# Minibinder variants against the endonuclease VapC

The target was the tRNA(fMet)-specific endonuclease VapC from Pseudomonadota.

Target sequence: MSPKYMLDTNMCIFLMKNTPKAVVERFSQHFVGEIVMSAITWAELQRGLGIYQSQADFDKLSAVIKVVPFDDKAGEMFGKMMQAGKFKACFDTLIACHALSLGLTIVTNNVDDFEGFGLVIEDWTK

Starting binder, the first template: SRKEIVRELEKFIKALEKVLKNGASEKEVYKVAEKFGGKIYAVDYQIASLLAKIREAEDLTPEKVEEILKENIEEAKEELEELKKKA

Predicted starting complex, target first:
Amino acid sequence: MSPKYMLDTNMCIFLMKNTPKAVVERFSQHFVGEIVMSAITWAELQRGLGIYQSQADFDKLSAVIKVVPFDDKAGEMFGKMMQAGKFKACFDTLIACHALSLGLTIVTNNVDDFEGFGLVIEDWTK
Amino acid sequence: SRKEIVRELEKFIKALEKVLKNGASEKEVYKVAEKFGGKIYAVDYQIASLLAKIREAEDLTPEKVEEILKENIEEAKEELEELKKKA
């Protein structure tokens, strides 16, 4: 099964909290393998381990959402976008470039943070 | 398809109800997880929830397994009804 969607960090947090209902419901409408997260998102989530979320929360999330390695193709996309001169070197830019390199739709409730990259963006809170 | 997802969730719910009726045990929950896992997120999400509750239980008695099953069956039925409304 080829992936179609990449979740941003907030969407992963929503899934771990099992709320809001709209996000959980949209997630539930898909087949296993269609939805992934970047290893960059996984790294960002790890900063909250033992503070905001438990190891059990993370085990549950990674059991259902595959963590995709940030590979050379994602890095090449990042370099291209940084050369364009209008993007900050931050987690969102890395995640956006990762989604672009794989041809995936980004799923986020922070649409403005992902505009300008040429991504297809969906907000599952709406 | 959405109908396929609804059908798989219905089968999963029936399998859990059978475990509850015939004698709830951790072993039988794992059998259902092995049979139904890996196809749709609606099912895999419930499996992950069930197993997390079992792992976190301080005193895993048959009565505790029944309580966990009843909770997750109710949650799965609510999700099923939402999916049917949009089908």

All structures and binding outcomes described here were computed by structure prediction, not measured.

## Step 1: E82K

E82K was predicted to be damaging. Binder Glu82, on helix 4, sat near the like charge of target Glu25, which a lysine could in principle complement. Yet the variant could not be placed reliably on the target, leaving the result unexplained and the template unchanged.

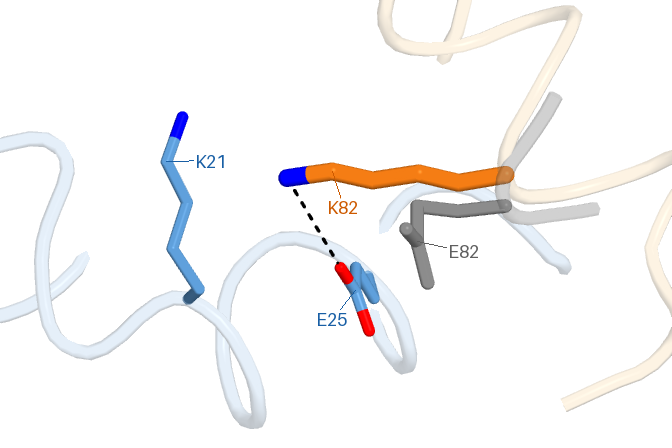
E82K near target Lys21 and Glu25, with the old side chain gray, the new one orange and target residues blue. Only one of the repeated predictions is pictured each time, with dashes for its possible hydrogen bonds; the text counts only contacts that most of the models share.

## Step 2: A48D

A48D was computed to be highly unfavorable and was dropped. Binder Ala48, on helix 3, rested against target Lys60. Aspartate might have paired with that lysine, but no dependable complex emerged, perhaps because the spot had little room for a larger side chain.

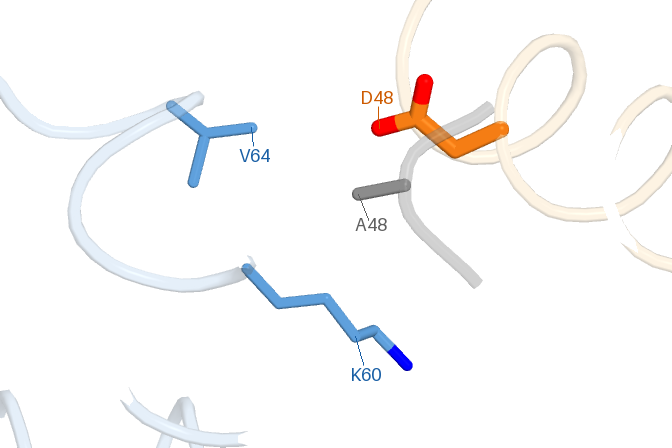
A48D beside target Lys60 and Val64.

## Step 3: G38A and A48L

Together, G38A and A48L were expected to hurt badly, and neither was kept. The binder's loop residue Gly38 had only grazed target Val32, while Ala48 met target Lys60. The variant's binding position was uncertain. Crowding at position 48 would fit again, although losing the flexible glycine could also have mattered.

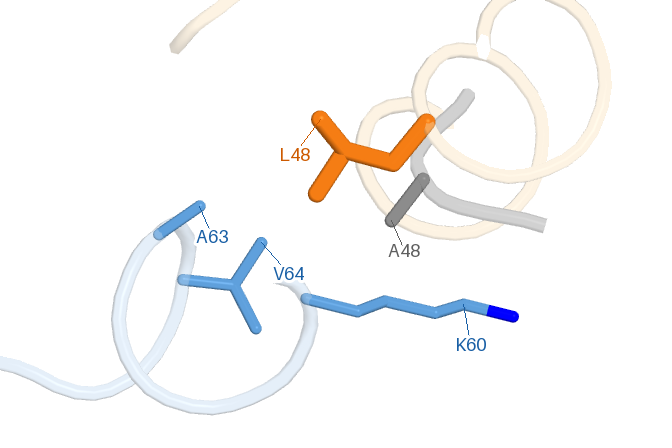
A48L with target Lys60, Ala63 and Val64.

## Step 4: G38L, Y41V and K86Y

The variant carrying G38L, Y41V and K86Y was expected to be a weaker binder and was set aside. Binder Tyr41, on helix 3, had nestled among target Phe27, His30, Phe31, Val32 and Ile35, and binder Lys86 had formed a salt bridge with target Glu25. Either interaction could have suffered, but no trustworthy arrangement was found.

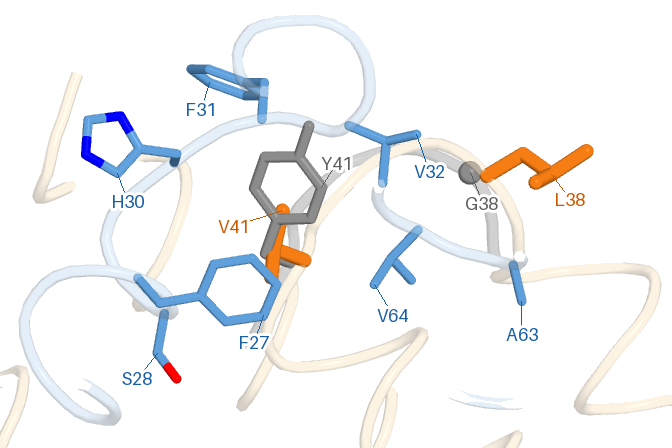
Y41V and G38L near target Phe27, His30, Phe31 and Val32.

## Step 5: E4F, Y41V and D44W

Combining E4F, Y41V and D44W was computed to be unfavorable, so the template stood. Binder Glu4 had touched target Phe31, and binder Asp44 target Val32. The new contacts could not be established. Valine at position 41 was again a suspect, but so were the two bulky aromatics.

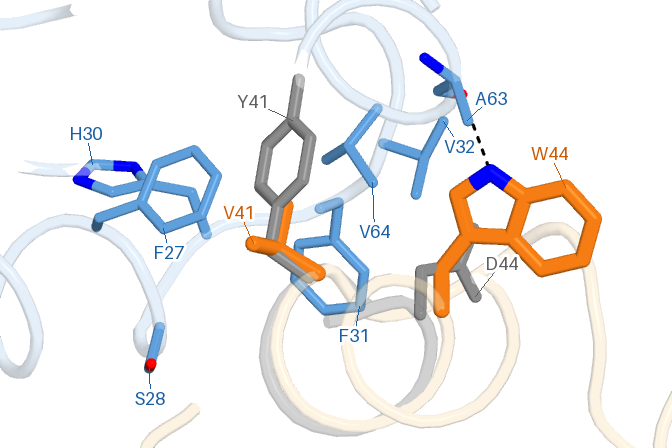
Y41V and D44W with target Phe27, Phe31, Val32 and Val64.

## Step 6: S1A, R2E and Y45Q

S1A, R2E and Y45Q were jointly predicted to be damaging and were discarded. The binder's first two residues hardly reached the target, whereas its Tyr45 lay against target Phe27 and hydrogen-bonded to Asn18 and the Leu15 backbone. Losing that ring was a plausible cause, though the modelled complex was too uncertain to tell.

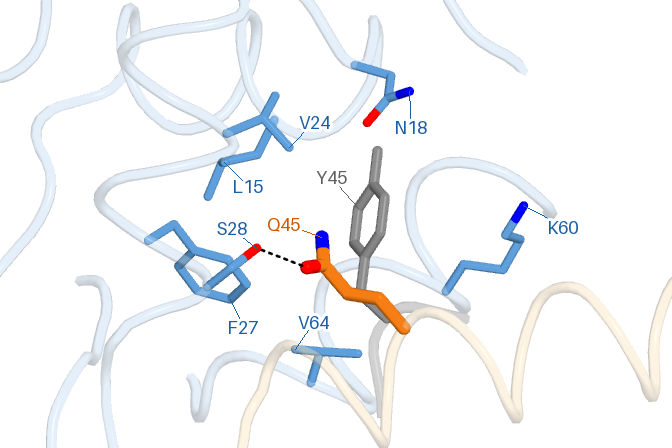
Y45Q among target Leu15, Asn18 and Phe27.

## Step 7: E79L

With E79L, the design was expected to be a much stronger binder, and it became the template. Binder Glu79, on helix 4, had hydrogen-bonded to target Ser28. Leucine gave up that bond and packed against both Ser28 and Glu25. It probably helped by adding nonpolar contact while removing a negative charge near an acidic target residue.

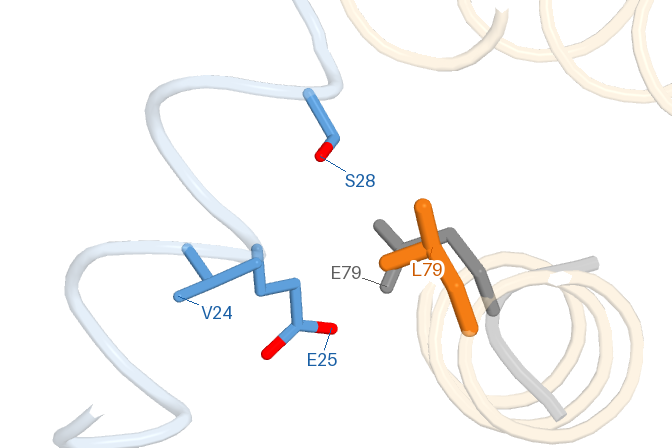
E79L beside target Val24, Glu25 and Ser28.

## Step 8: E4S and Y45E

The pair E4S and Y45E was predicted to be severely damaging and was rejected. Binder Glu4 had contacted target Phe31, and binder Tyr45 had leaned on target Phe27, Lys60 and Val64. No convincing complex formed in the model. A carboxylate likely suited the tyrosine's largely nonpolar surroundings poorly, though neither edit was tested alone.

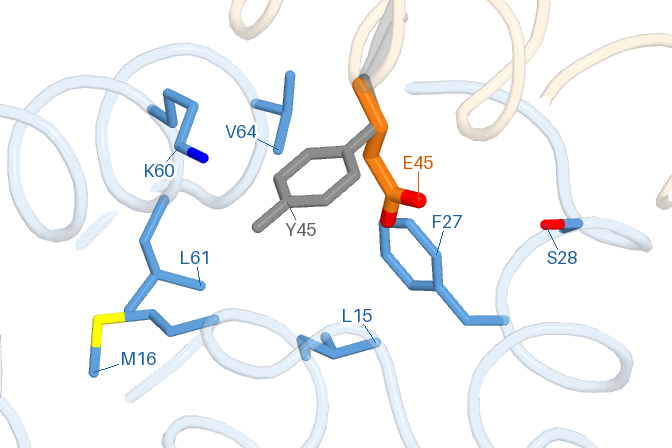
Y45E, overlaid on the template's pose, near target Leu15, Phe27, Lys60 and Val64.

## Step 9: L83F

L83F was expected to hurt, so leucine stayed. On helix 4, binder Leu83 touched target Gln29, and phenylalanine reached Glu25 and Ser28 as well. However, binder Glu4 and Ile5 lost contact with target Phe31, suggesting that the larger ring shifted the binder at the expense of helix 1.

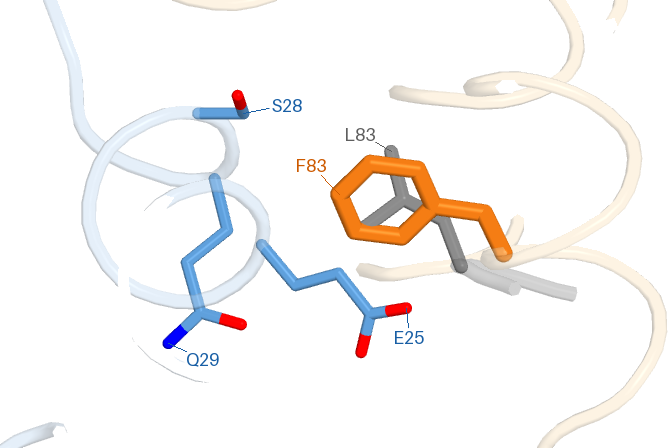
L83F with target Glu25, Ser28 and Gln29.

## Step 10: I40V and E82R

I40V with E82R was computed to be favorable, and both entered the template. In the binder's loop, Val40 preserved the contact with target Phe31. Binder Arg82 replaced a like-charge pairing with a salt bridge to target Glu25, although it approached the positive Lys21. Charge alone was a doubtful explanation, since lysine here had been predicted to hurt and the valine's share was unknown.

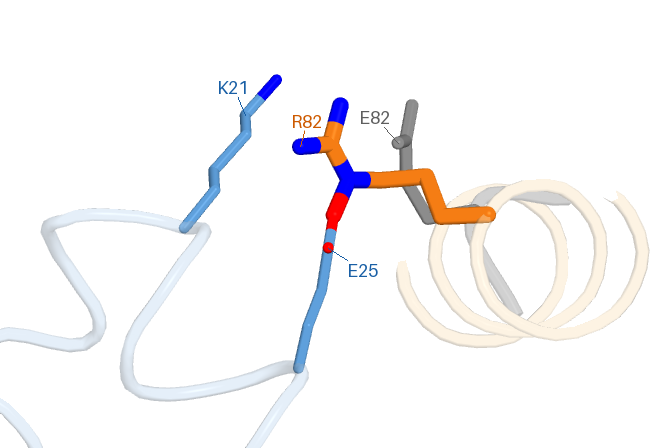
E82R near target Lys21 and Glu25.

## Step 11: A52E, L79G and R82T

With A52E, L79G and R82T, the design was expected to be a far weaker binder and was not retained. Binder Glu52 gained a salt bridge to target Lys60 but sat near the acidic Asp57. On helix 4, Gly79 made no lasting contact, and Thr82 touched target Glu25 without a salt bridge. Given step 7, removing Leu79 probably contributed.

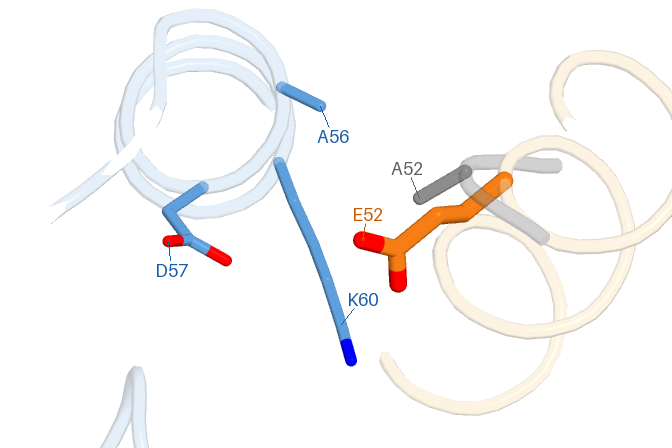
A52E beside target Ala56, Asp57 and Lys60.

## Step 12: G38F and E78Y

G38F plus E78Y was computed to be unfavorable, leaving the template as it was. Binder Phe38 merely brushed target Val32, as glycine had. Binder Glu78 had formed a salt bridge with target Lys21, whereas tyrosine only skimmed Glu25. The rings apparently added too little to repay that loss.

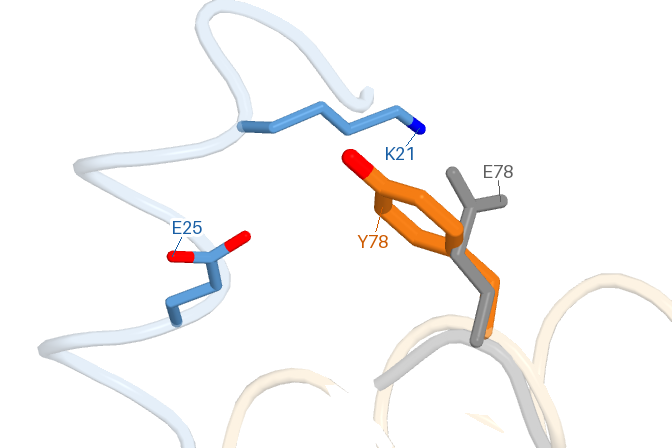
E78Y with target Lys21 and Glu25.

## Step 13: R2L, Y41L and E75D

R2L, Y41L and E75D were together predicted to be advantageous and were carried forward. Binder Leu2 traded a hydrogen bond to target Gln29 for packing, and position 75 remained peripheral. Binder Leu41 lost tyrosine's hydrogen bonds to the target backbone at Gly33, Glu34 and Ile35, but kept its packing partners, suggesting that nonpolar filling sufficed. Elsewhere, binder Ser49 hydrogen-bonded to target Lys60, and binder Arg55 paired with target Asp59. No single edit could be credited.

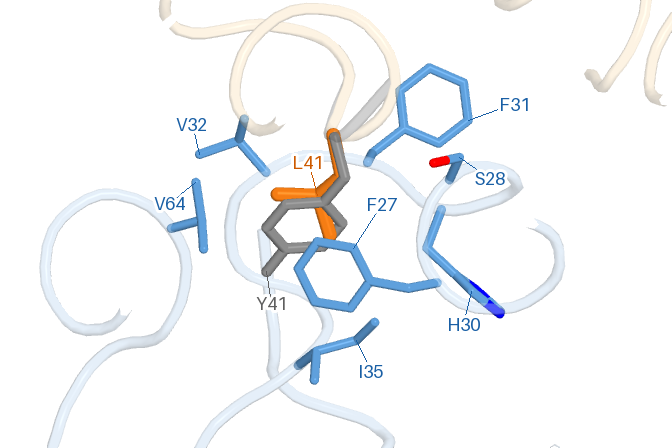
Y41L among target Phe27, His30, Phe31, Val32 and Ile35.

## Step 14: L41A

L41A was expected to hurt and was not adopted. Alanine held the backbone hydrogen bond to target His30, but of leucine's packing partners only Phe27 remained. This hydrophobic patch of the target seemed to need a side chain large enough to span it.

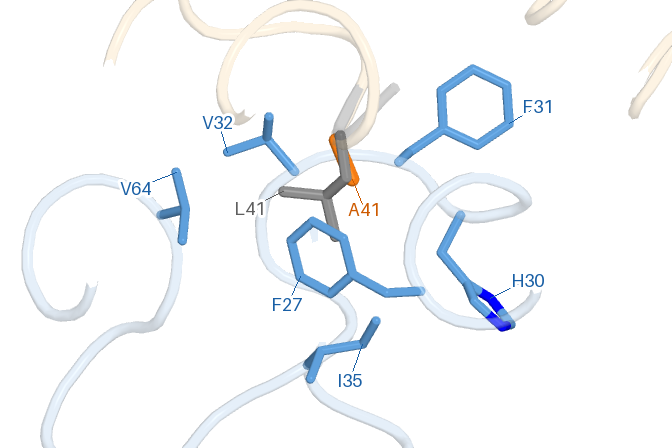
L41A with target Phe27, His30, Phe31, Val32 and Ile35.

## Step 15: A42L

A42L was computed to be strongly unfavorable, and the template kept alanine. Either residue at this helix 3 position touched target Ser28. With leucine, binder Leu41 and Tyr45 gained contact with target Val64, but the former lost Val32 and the latter lost its Leu15 packing and Asn18 hydrogen bond. The extra bulk probably displaced both anchors.

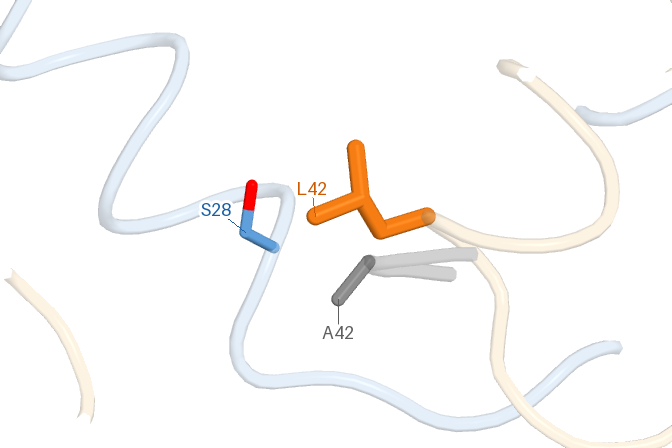
A42L beside target Ser28.

## Step 16: R82E

R82E was predicted to be tolerated, with no clear change, and the template retained arginine. Glutamate still lay against target Glu25, but the salt bridges from binder Arg82 and Lys86 to that residue disappeared. They therefore seemed to contribute little in this template.

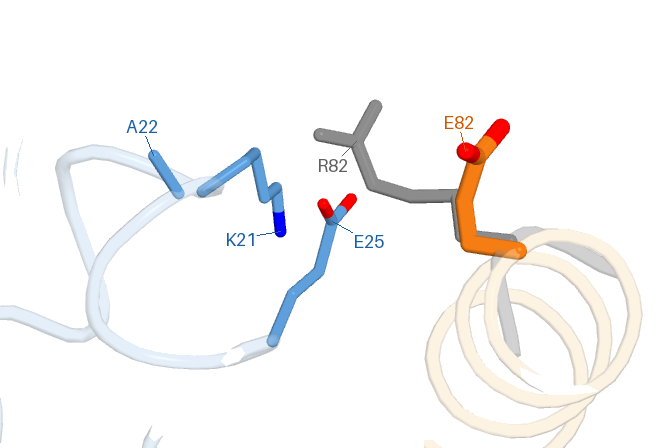
R82E near target Lys21, Ala22 and Glu25.

## Step 17: V40D and L41Y

V40D together with L41Y was expected to hurt greatly, and both were dropped. Binder Val40 had rested on target Phe31, next to the patch covered by binder Leu41, and the variant could not be positioned with confidence. Since earlier templates had accommodated Tyr41, the likelier cause was a charged aspartate facing the phenylalanine ring.

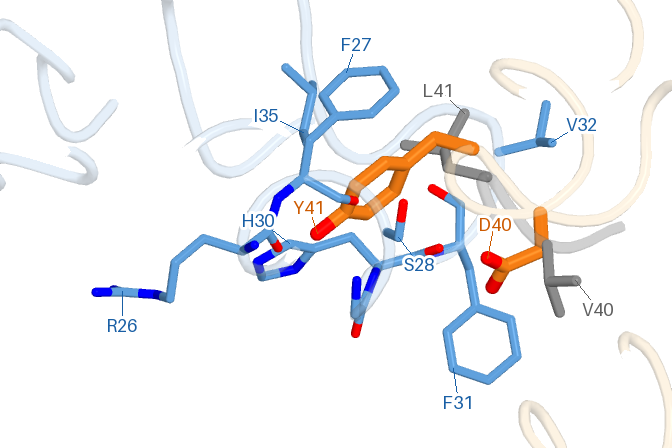
L41Y and V40D, overlaid on the template's pose, near target Phe27, His30, Phe31 and Val32.

## The best design and what the predictions favored

The best design came from step 13 and differed from the start by R2L, I40V, Y41L, E75D, E79L and E82R. It was expected to be a much stronger binder than the start, and its interface was modelled with confidence.

Final sequence: SLKEIVRELEKFIKALEKVLKNGASEKEVYKVAEKFGGKVLAVDYQIASLLAKIREAEDLTPEKVEEILKENIEDAKELLERLKKKA

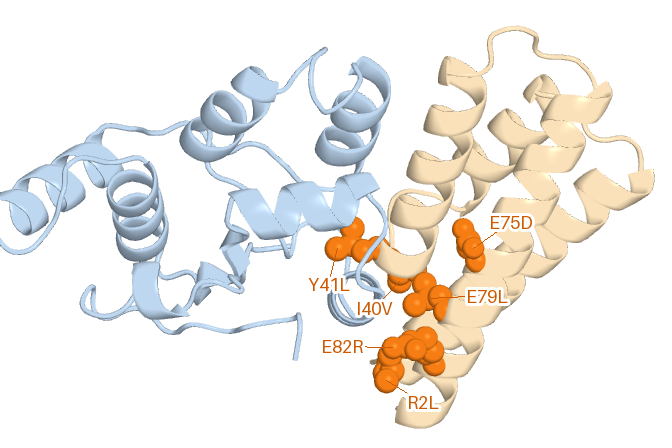
The final complex, with the target pale blue, the binder pale orange and side chains that differ from the start as orange spheres.

The predictions favored a nonpolar center against the target stretch from Phe27 to Ile35. Binder position 41 needed a sizeable hydrophobic side chain such as leucine, with valine or isoleucine at 40. Backbone hydrogen bonds joined binder Lys39 and Leu41 to target Val32 and His30, while binder Tyr45 supplied both packing and hydrogen bonds. The clearest computed gain from one edit was leucine at binder position 79, against target Glu25 and Ser28.

The predictions also favored keeping alanine at binder positions 42 and 48. They disfavored extra bulk there or at 83, small residues at 41, and combinations that put an acid at 40 or 45. Salt bridges to target Glu25 were a less dependable guide than a close nonpolar fit.